# Fitting a helical minibinder to a GatB/YqeY domain

A surface rich in charged side chains poses a chemical problem: those groups are already well solvated, so a binder must repay them for the water it displaces. This site, on a GatB/YqeY domain-containing protein from Syntrophobacteraceae, mixed arginines, lysines and glutamates with a small hydrophobic patch. All structures here were computed, and each change in binding reflects a model's assessment of the interface rather than a measurement.

Target sequence: MELLEKIEQALKDAIKGQDEDKRNTMRMLLTAIKNKEKELLRQPTESEIHQLIARAIKQRKDSIEQFLRGGRNDLAEKEKKEIEILQSFLPKPLEAEALTALVAEAIRETGAASLKDVGKVMKVLMPRVAGRADGKTVQEMVRARLGAS

Starting binder, 84 residues: MSEFVERLLAYLLNAADPRLKREFDRALKEDDEALRRFLRKYARDVRRAFDEFLRRTPPSEREAFRRLFEAYLRERGVYDEVMR

Here is the predicted structure of the unmutated complex.
């Protein structure tokens, strides 16, 4: 509730301030939230909204790579600005100790023993870290623990 | 890759005519049929915008972007409308 309200207020503020990048970013995010609500037949939880934001950030990071290949630094910079806006709605990053504990807990809960199990560990773990840790970093930590045996 | 092409098109259409970008965003938000209707209705504008992008793209990368764009159009069932 508070997160959705903050996102809605950010759109209103961007319209008043004529901040086109922020306005477009907030409209996209609110659309994704509304679509998720229709899919779920209920309001998304704060964790589910964090996952939507994290997905939006990943999509923009992938687009930056393509825009740079295309010689379009200008479009890559527009994507970076949108990432900054989206990141402002995420909770504080997890400290290393907390992230390590969550990784260990997910491995224990899934019964994971080998690199074959990375996918099932990530499926349990990513909702818990959404928006608070980089997904690639988390995956590397999981792989390291499962491969250390 | 469909998501990249859609982000690219949003930027290109906005540069050509912000009203087209707003209609594109509305179609994306609505459903696949609305998106196909948009791409058919504005096929020439979409093609022109993409051709301008390719002209500014390094020659060595043009074929790769063309293939992405064509694959996107085929997925949406509008290849002939845009590329003819």
């Amino acid at each position: 509730m508070e997160l959705l309200e903050k996102i809605e207020q950010a759109l209103k503020d961007a319209i008043k301030g004529q901040d086109e990048d922020k306005r477009n970013t907030m409209r996209m995010l609110l659309t994704a939230i509304k679509n998720k609500e229709k899919e779920l037949l209920r309001q998304p939880t704060e964790s589910e909204i964090h996952q939507l934001i994290a997905r939006a950030i990943k999509q923009r990071k992938d687009s930056i790579e393509q825009f740079l290949r295309g010689g379009r630094n200008d479009l890559a910079e527009k994507e970076k600005k949108e990432i900054e806006i989206l990141q402002s709605f995420l909770p504080k990053p997890l400290e290393a100790e907390a992230l390590t504990a969550l990784v260990a807990e997910a491995i224990r809960e899934t019964g994971a023993a080998s690199l074959k199990d990375v996918g099932k560990v990530m499926k349990v773990l990513m909702p818990r870290v959404a928006g608070r840790a980089d997904g690639k970093t988390v995956q590397e930590m999981v792989r390291a623990r499962l491969g250390a045996s | 890759m469909s998501e990249f092409v859609e982000r690219l098109l949003a930027y290109l259409l906005n540069a050509a005519d912000p009203r087209l970008k707003r209609e594109f965003d509305r179609a994306l938000k609505e459903d696949d049929e609305a998106l196909r209707r948009f791409l058919r209705k504005y096929a020439r504008d979409v093609r022109r915008a993409f051709d301008e992008f390719l002209r500014r793209t390094p020659p060595s990368e043009r074929e790769a972007f063309r293939r992405l764009f064509e694959a996107y159009l085929r997925e949406r069932g509008v290849y002939d409308e845009v590329m003819r």

In the starting model, Phe4, Leu8 and Tyr11 of binder helix 1 gathered around target Phe67, while binder Arg7 paired with target Glu79 and Glu82. Binder helix 2 reached target Thr31, and helices 3 and 4 flanked the target's turn at Gly70. This design was the first running best.

## Y11K, A15R and E61M

In this model, Y11K, A15R and E61M appeared to leave the binder far worse at binding the target. Binder Tyr11 had lain against target Phe67, Leu75 and Lys78 and hydrogen-bonded to Glu79, while Glu61 in helix 4 had paired with target Arg69. The binder now adopted another pose, with its Lys11 at target Glu95 and its Met61 at target Thr100 and Arg145. Binder position 15 had no stable partner before or after.

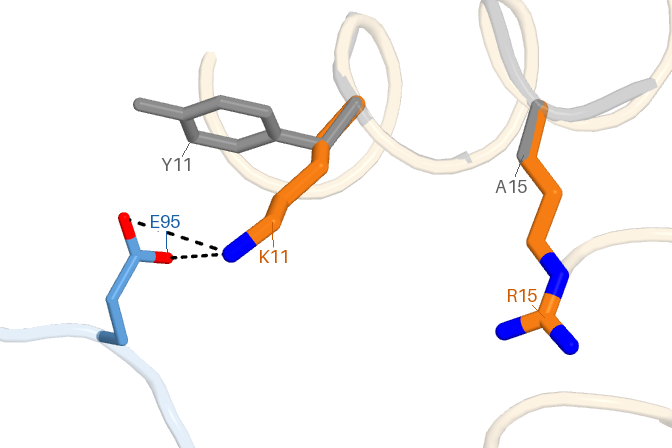
Y11K and A15R with target Glu95, the old binder laid onto the new pose, showing old side chains in gray, new ones in orange and target residues in blue. Dashes in these pictures mark polar contacts in a single prediction; the description keeps to bonds found in a majority of the models.

## K29H, A64T, F65Q and L68R

Our calculations indicated that K29H, A64T, F65Q and L68R disfavored complex formation. In binder helix 4, Phe65 had covered target Gln66, Arg69 and Gly70, but Gln65 only grazed that surface, and Thr64 found no lasting contact. Binder His29 stayed against target Thr31, and binder Arg68 gained a hydrogen bond to target Gln66. That bond may have been poor compensation for the ring's broad packing.

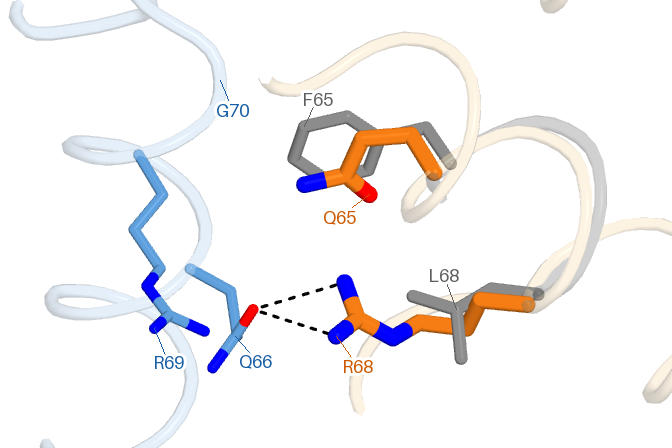
F65Q and L68R with target Gln66, Arg69 and Gly70.

## E3Y, L8W, Y11S and F65L

The E3Y, L8W, Y11S and F65L variant was predicted to bind much less avidly than the running best. It could not be placed reliably, so only the old contacts offered clues. Binder Leu8 and Tyr11 had both touched target Phe67, and enlarging one while shrinking the other plausibly spoiled the fit. Binder Glu3's charge and Phe65's ring were also removed.

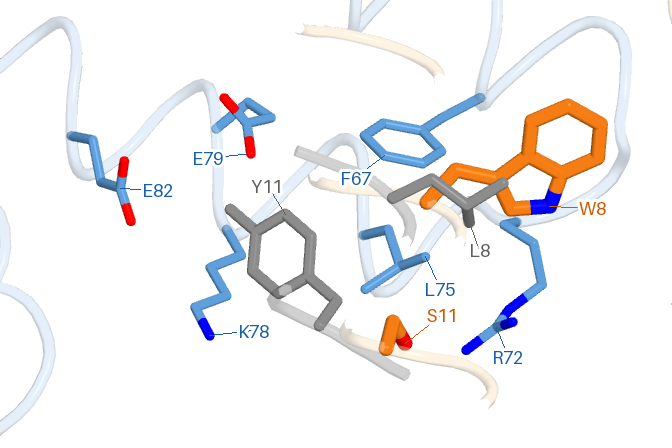
Y11S and L8W with target Phe67, Leu75, Lys78 and Glu79.

## E3I, N14F, K29L and E61Q

Given E3I, N14F, K29L and E61Q, the model expected diminished binding. Binder Ile3 still touched target Gln59 but could not form a salt bridge with Arg55, and binder Gln61 held target Arg69 by a hydrogen bond in place of an ion pair. Binder Phe14 and Leu29 merely kept their predecessors' contacts with target Glu20 and Thr31. Charge pairing seemed to have been surrendered without any new packing in return.

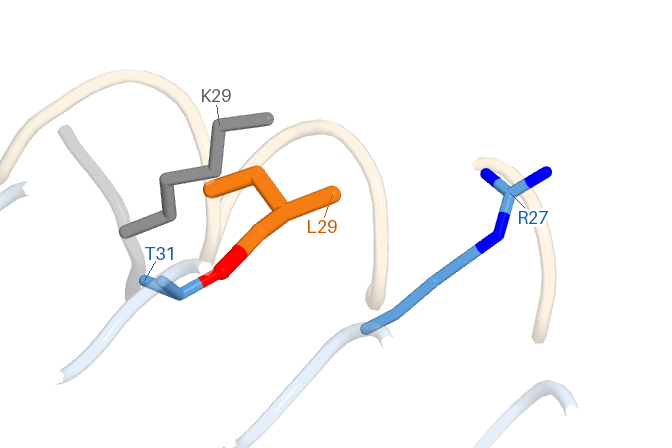
K29L with target Arg27 and Thr31.

## R7F, L8F and E61M

Predicted binding deteriorated sharply after R7F, L8F and E61M, and no trustworthy arrangement emerged. Binder Arg7 had bridged target Glu79 and Glu82, which a phenyl ring cannot do. Leaving those carboxylates unpaired was one possible cause, alongside crowding at target Phe67 and the loss of binder Glu61's charge.

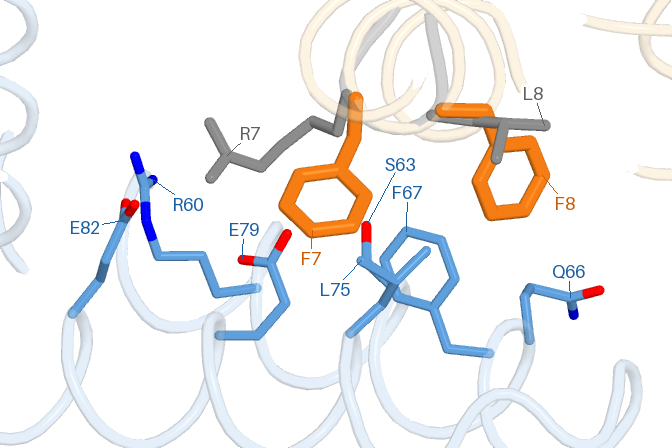
R7F and L8F, laid onto the earlier design's pose, with target Arg60, Phe67, Glu79 and Glu82.

## E3F, F4D and L8I

The E3F, F4D and L8I form was expected to grip the target far less tightly, and its position was uncertain. Binder Phe4 had rested on target Ser63, Gln66 and Phe67. A short, charged aspartate is costly to bury and probably suited that patch badly, though the flanking helix 1 mutations could have contributed.

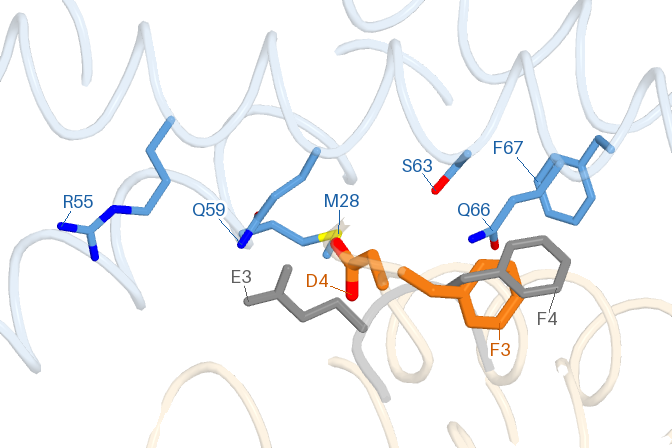
F4D and E3F with target Arg55, Gln59, Ser63, Gln66 and Phe67.

## M1Y, E3N, Y11D and K21L

In this model, M1Y, E3N, Y11D and K21L appeared to make binding much worse, with no convincing pose. Binder Met1 and Lys21 had been marginal contacts, whereas Glu3 and Tyr11 were well engaged. Aspartate at binder position 11 would remove the ring's packing and put negative charge beside target Glu79, making it a likely contributor.

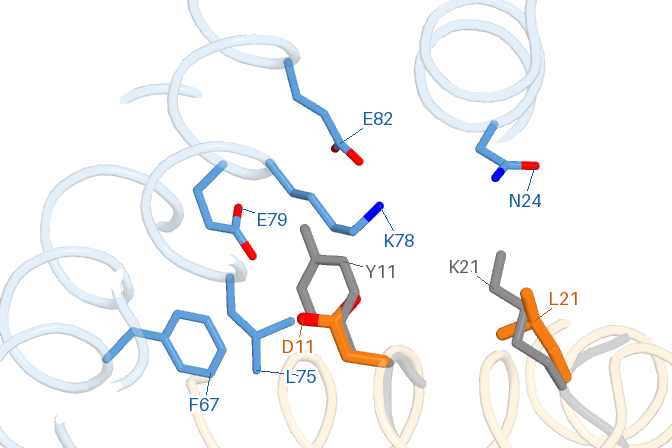
Y11D and K21L, laid onto the earlier design's pose, with target Asn24, Phe67 and Glu79.

## K29E, P58K and E61A

Our calculations indicated that K29E, P58K and E61A were together roughly neutral toward complex formation. In the binder loop before helix 4, Lys58 made a backbone hydrogen bond with target Gly70; unlike proline, lysine has an amide hydrogen to donate. Binder Ala61 gave up the salt bridge to target Arg69, and binder Glu29 only brushed target Arg27. Gains and losses may have cancelled, and the mutations were not kept.

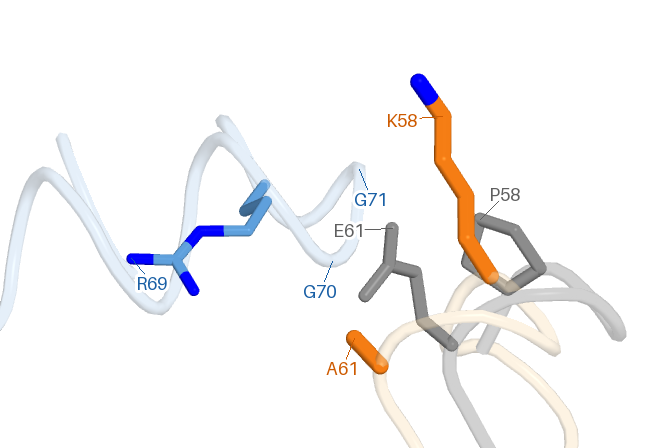
P58K and E61A with target Arg69, Gly70 and Gly71.

## E3S, K21S and P58N

The E3S, K21S and P58N variant was predicted to bind about as well as the running best. Binder Asn58 also bonded to the backbone of target Gly70, and to that of Arg69. Binder Ser3 traded the salt bridge with target Arg55 for a hydrogen bond to Gln59, while binder Ser21 remained peripheral. The exchange appeared even, and the starting design stayed in place.

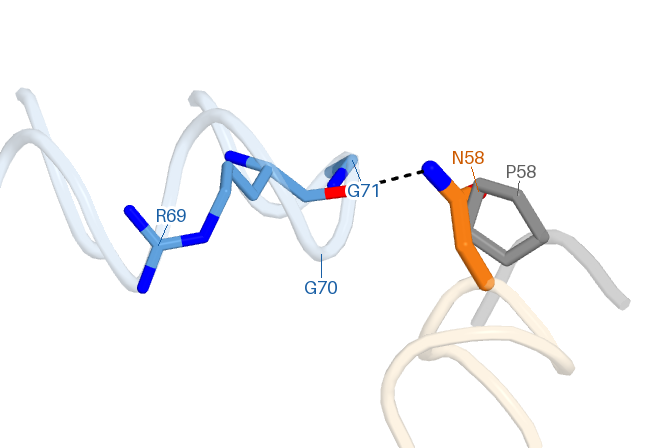
P58N with target Arg69, Gly70 and Gly71.

## Y11V, N14Y, R56I and F65T

Given Y11V, N14Y, R56I and F65T, the model expected greatly diminished binding and could not settle on a pose. Small, beta-branched residues replaced the binder's rings at positions 11 and 65, probably costing both contact area and helix stability. Removing binder Arg56 from beside the like-charged target Arg72 did not rescue the combination.

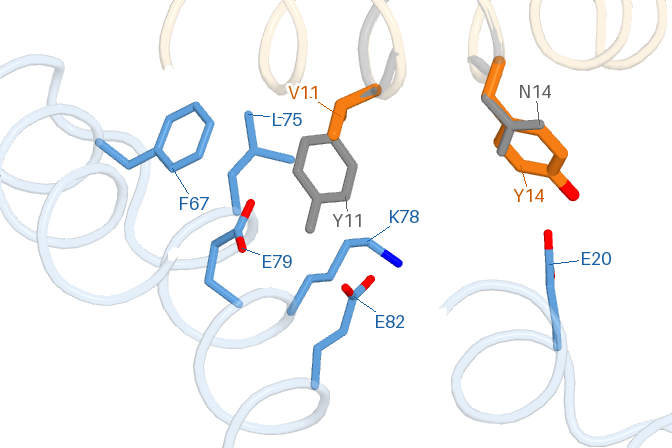
Y11V and N14Y, laid onto the earlier design's pose, with target Glu20, Phe67, Leu75 and Glu79.

## F4M, N14Q and P58K

Predicted binding improved after F4M, N14Q and P58K, and this variant became the running best. Flexible binder Met4 kept the packing against target Ser63, Gln66 and Phe67. The binder's longer Gln14 settled against target Glu20, and its Lys58 again bonded to the backbone of target Gly70. Binder Arg7 also gained target Met28 and Ser63 while losing Glu82, and binder Tyr11 left target Phe67 and bonded to Glu82. Those shifts and the backbone bond had all appeared in the neutral P58N combination, which suggested, without isolating either, that Met4 or Gln14 mattered.

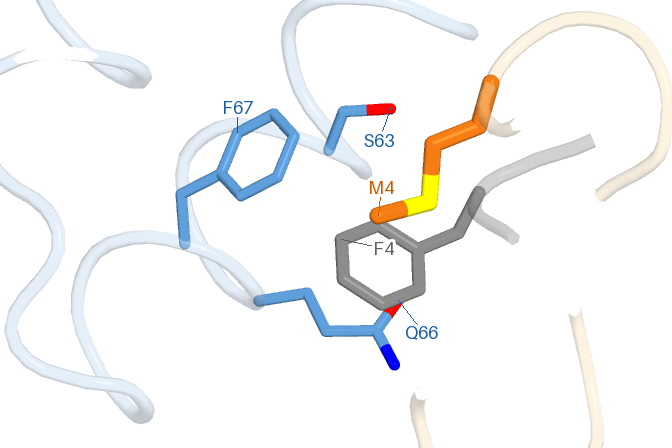
F4M with target Ser63, Gln66 and Phe67.

## M4F, L8N and K21Y

The M4F, L8N and K21Y form was expected to grip far less tightly than the new running best, and its placement was unreliable. Phenylalanine had already been accommodated at binder position 4, so suspicion fell on the other mutations. Binder Asn8 would face target Phe67 with a polar amide, and binder Tyr21 could not keep the salt bridge that Lys21 now made with target Glu20.

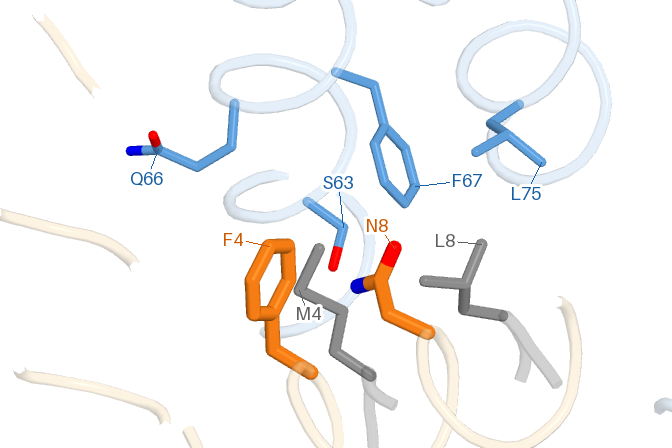
M4F and L8N with target Ser63, Gln66, Phe67 and Leu75.

## L8K, Y11P and L28E

In this model, L8K, Y11P and L28E appeared to leave the binder much worse at binding, without a credible complex. Binder Leu28 had only skimmed target Thr31, so helix 1 offered the likelier explanation. Lysine put a charge where leucine had met target Phe67, and proline removed the tyrosine's hydrogen bonds while probably distorting the helix.

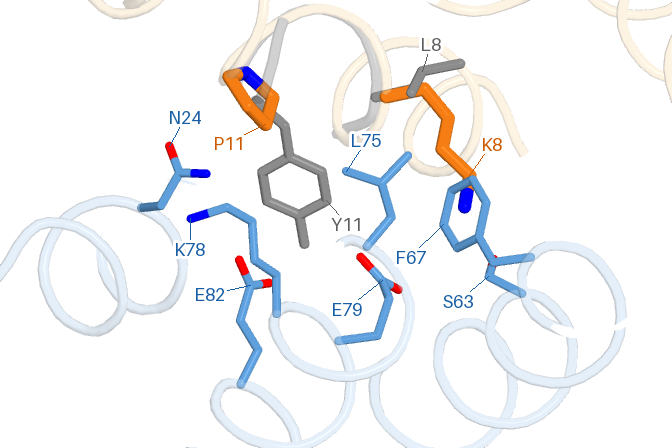
Y11P and L8K, laid onto the earlier design's pose, with target Phe67, Leu75, Glu79 and Glu82.

## Y11W, R56E and L68H

Our calculations indicated that Y11W, R56E and L68H were about neutral toward complex formation, and they were not carried forward. Binder Trp11 lay against target Phe67, Lys78 and Glu79, though without tyrosine's hydrogen bonds. In binder helix 3, Glu56 turned a like-charge encounter with target Arg72 into a salt bridge, and binder His68 bonded to target Gln66. Another aromatic ring thus seemed tolerable at position 11, although the new polar contacts may have masked a cost.

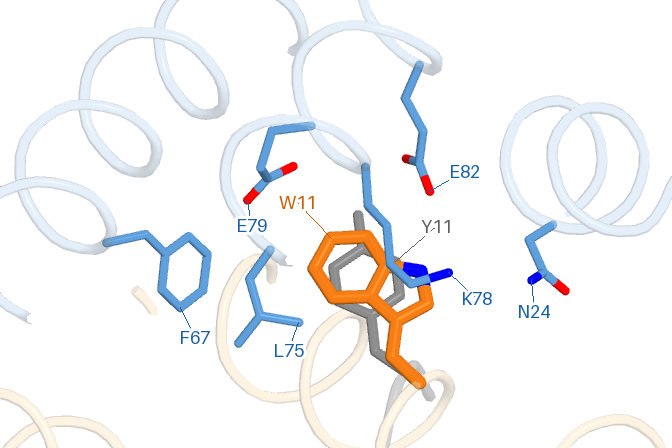
Y11W with target Phe67, Leu75, Lys78, Glu79 and Glu82.

## K21H, D25M, K29E and R56K

The K21H, D25M, K29E and R56K variant was predicted to bind more avidly than the running best and replaced it. In binder helix 2, Asp25 had paired with target Arg27 but sat near the like-charged Glu20. Binder Met25 instead spread across target Asn24, Arg27 and Met28, while binder Glu29 took over the Arg27 salt bridge and made a backbone hydrogen bond with target Lys34.

Binder His21 lost lysine's bonds to target Glu20 and Asn24 but also its proximity to Arg23 and Arg27, and binder Lys56 scarcely met target Arg72. Added packing and less repulsion plausibly acted together, since K29E had brought no net gain in an earlier combination.

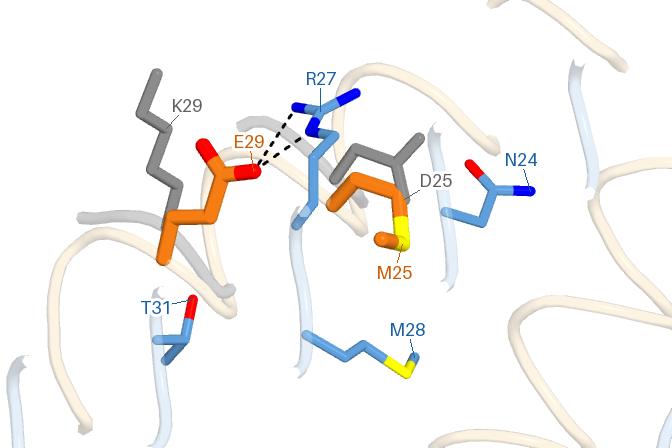
D25M and K29E with target Asn24, Arg27, Met28 and Thr31.

## R26Y, S60E and L68M

Given R26Y, S60E and L68M, the model expected essentially unaltered binding, and the running best stood. Binder Tyr26 and Met68 turned glancing contacts into packing against target Arg27 and Gln66, respectively, while binder Glu60 had no steady partner. The contacts did not explain why this extra packing brought no gain.

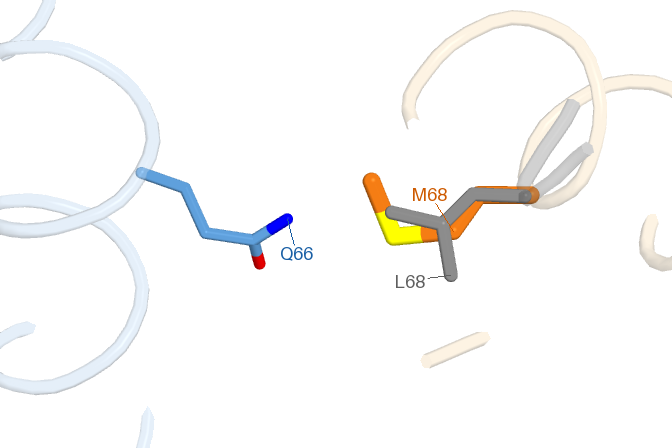
L68M with target Gln66.

## R7D, E29D and E30D

Computed binding deteriorated severely after R7D, E29D and E30D, leaving the pose unresolved. Binder Arg7 had touched target Met28 and Arg60, hydrogen-bonded to Ser63 and paired with Glu79. Aspartate lacked that reach and would probably repel the glutamate. The effect of shortening the acidic side chains on binder helix 2 could not be separated from this.

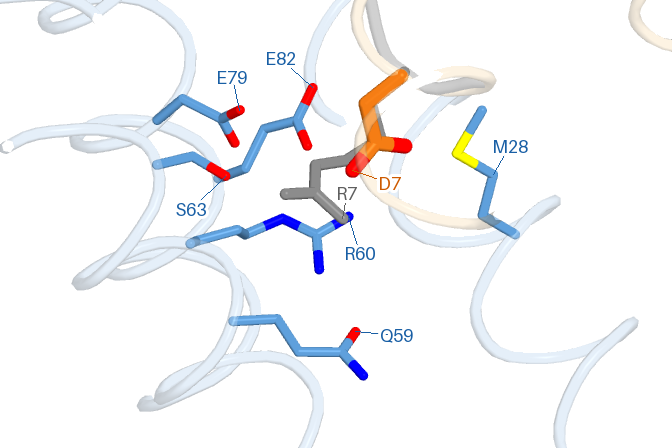
R7D, laid onto the earlier design's pose, with target Met28, Arg60, Ser63 and Glu79.

## R7N, Q14S, M25Q and E29D

The R7N, Q14S, M25Q and E29D form was predicted to grip much less tightly. Binder Asn7 hydrogen-bonded to target Asn24 and Glu82, but the Glu79 salt bridge disappeared. Binder Ser14 no longer reached target Glu20 and Asn24, and binder Gln25 exchanged broad packing for a hydrogen bond to target Arg27. Binder Asp29 kept its salt bridge, although binder Glu3 lost its own. Shorter or more polar side chains apparently could not sustain the same interface.

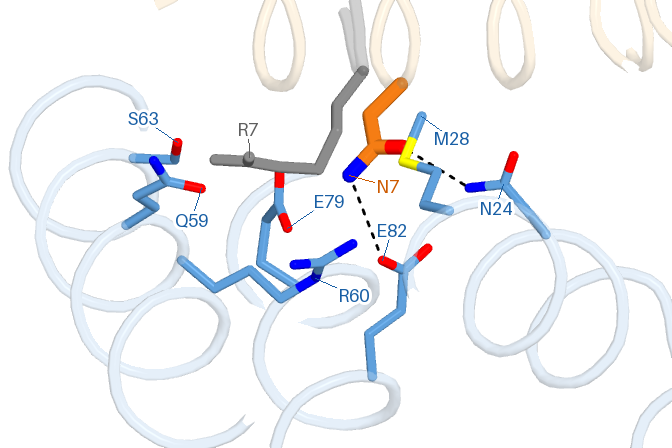
R7N with target Asn24, Met28, Glu79 and Glu82.

## R7K, Y11W, K56W and K58Y

In this model, R7K, Y11W, K56W and K58Y appeared to leave binding far worse, with no dependable pose. Tryptophan had been tolerated at binder position 11 in another combination. Lysine at position 7 kept the charge but lacked arginine's branched hydrogen-bonding group, and bulky rings at binder positions 56 and 58 may have crowded the target's turn. Any of these could have contributed.

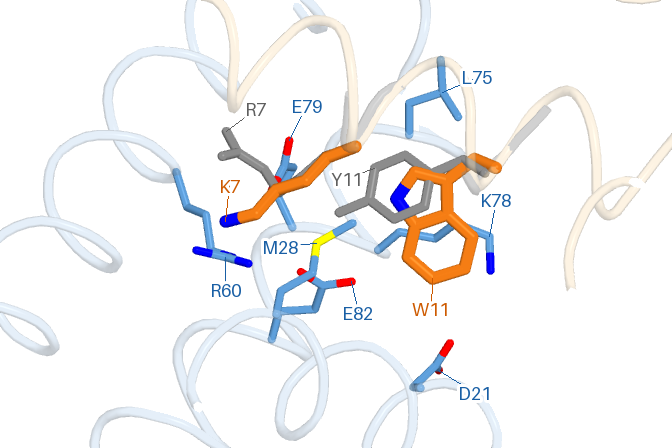
Y11W and R7K, laid onto the earlier design's pose, with target Met28, Arg60, Lys78 and Glu79.

## The resulting design and what this target wants

The overall best design carried F4M, N14Q, K21H, D25M, K29E, R56K and P58K. It was predicted to bind better than the start, with a confidently modelled interface.

Final sequence: MSEMVERLLAYLLQAADPRLHREFMRALEEDDEALRRFLRKYARDVRRAFDEFLRKTKPSEREAFRRLFEAYLRERGVYDEVMR

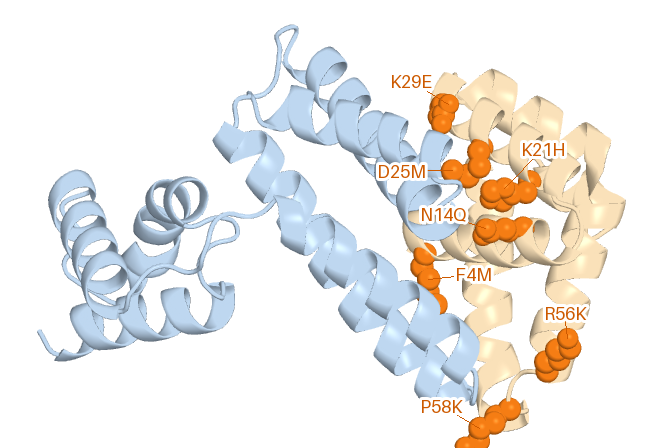
The whole final complex, with the target in pale blue, the binder in pale orange and side chains that differ from the start as orange spheres.

The predictions favored a binder anchored by helix 1: hydrophobic Met4 and Leu8 against target Phe67, Arg7 reaching target Ser63 and Glu79, and an aromatic residue at position 11 beside target Lys78 and Glu79. Binder Phe53 and Phe65 completed the packing around target Phe67.

Around that core, they favored binder Gln14 reaching target Glu20 and Asn24, Met25 lying across target Arg27 and Met28, and a backbone at position 58 able to bond with target Gly70. Binder glutamates 3, 29 and 61 paired with target Arg55, Arg27 and Arg69, although Glu3 and Glu61 were each replaceable in some combinations.

Because mutations always came in groups, these preferences remained inferences. The changes to avoid, on this evidence, were replacing binder Arg7, removing the rings at positions 11 or 65, and putting charged or strongly polar side chains at positions 4 or 8.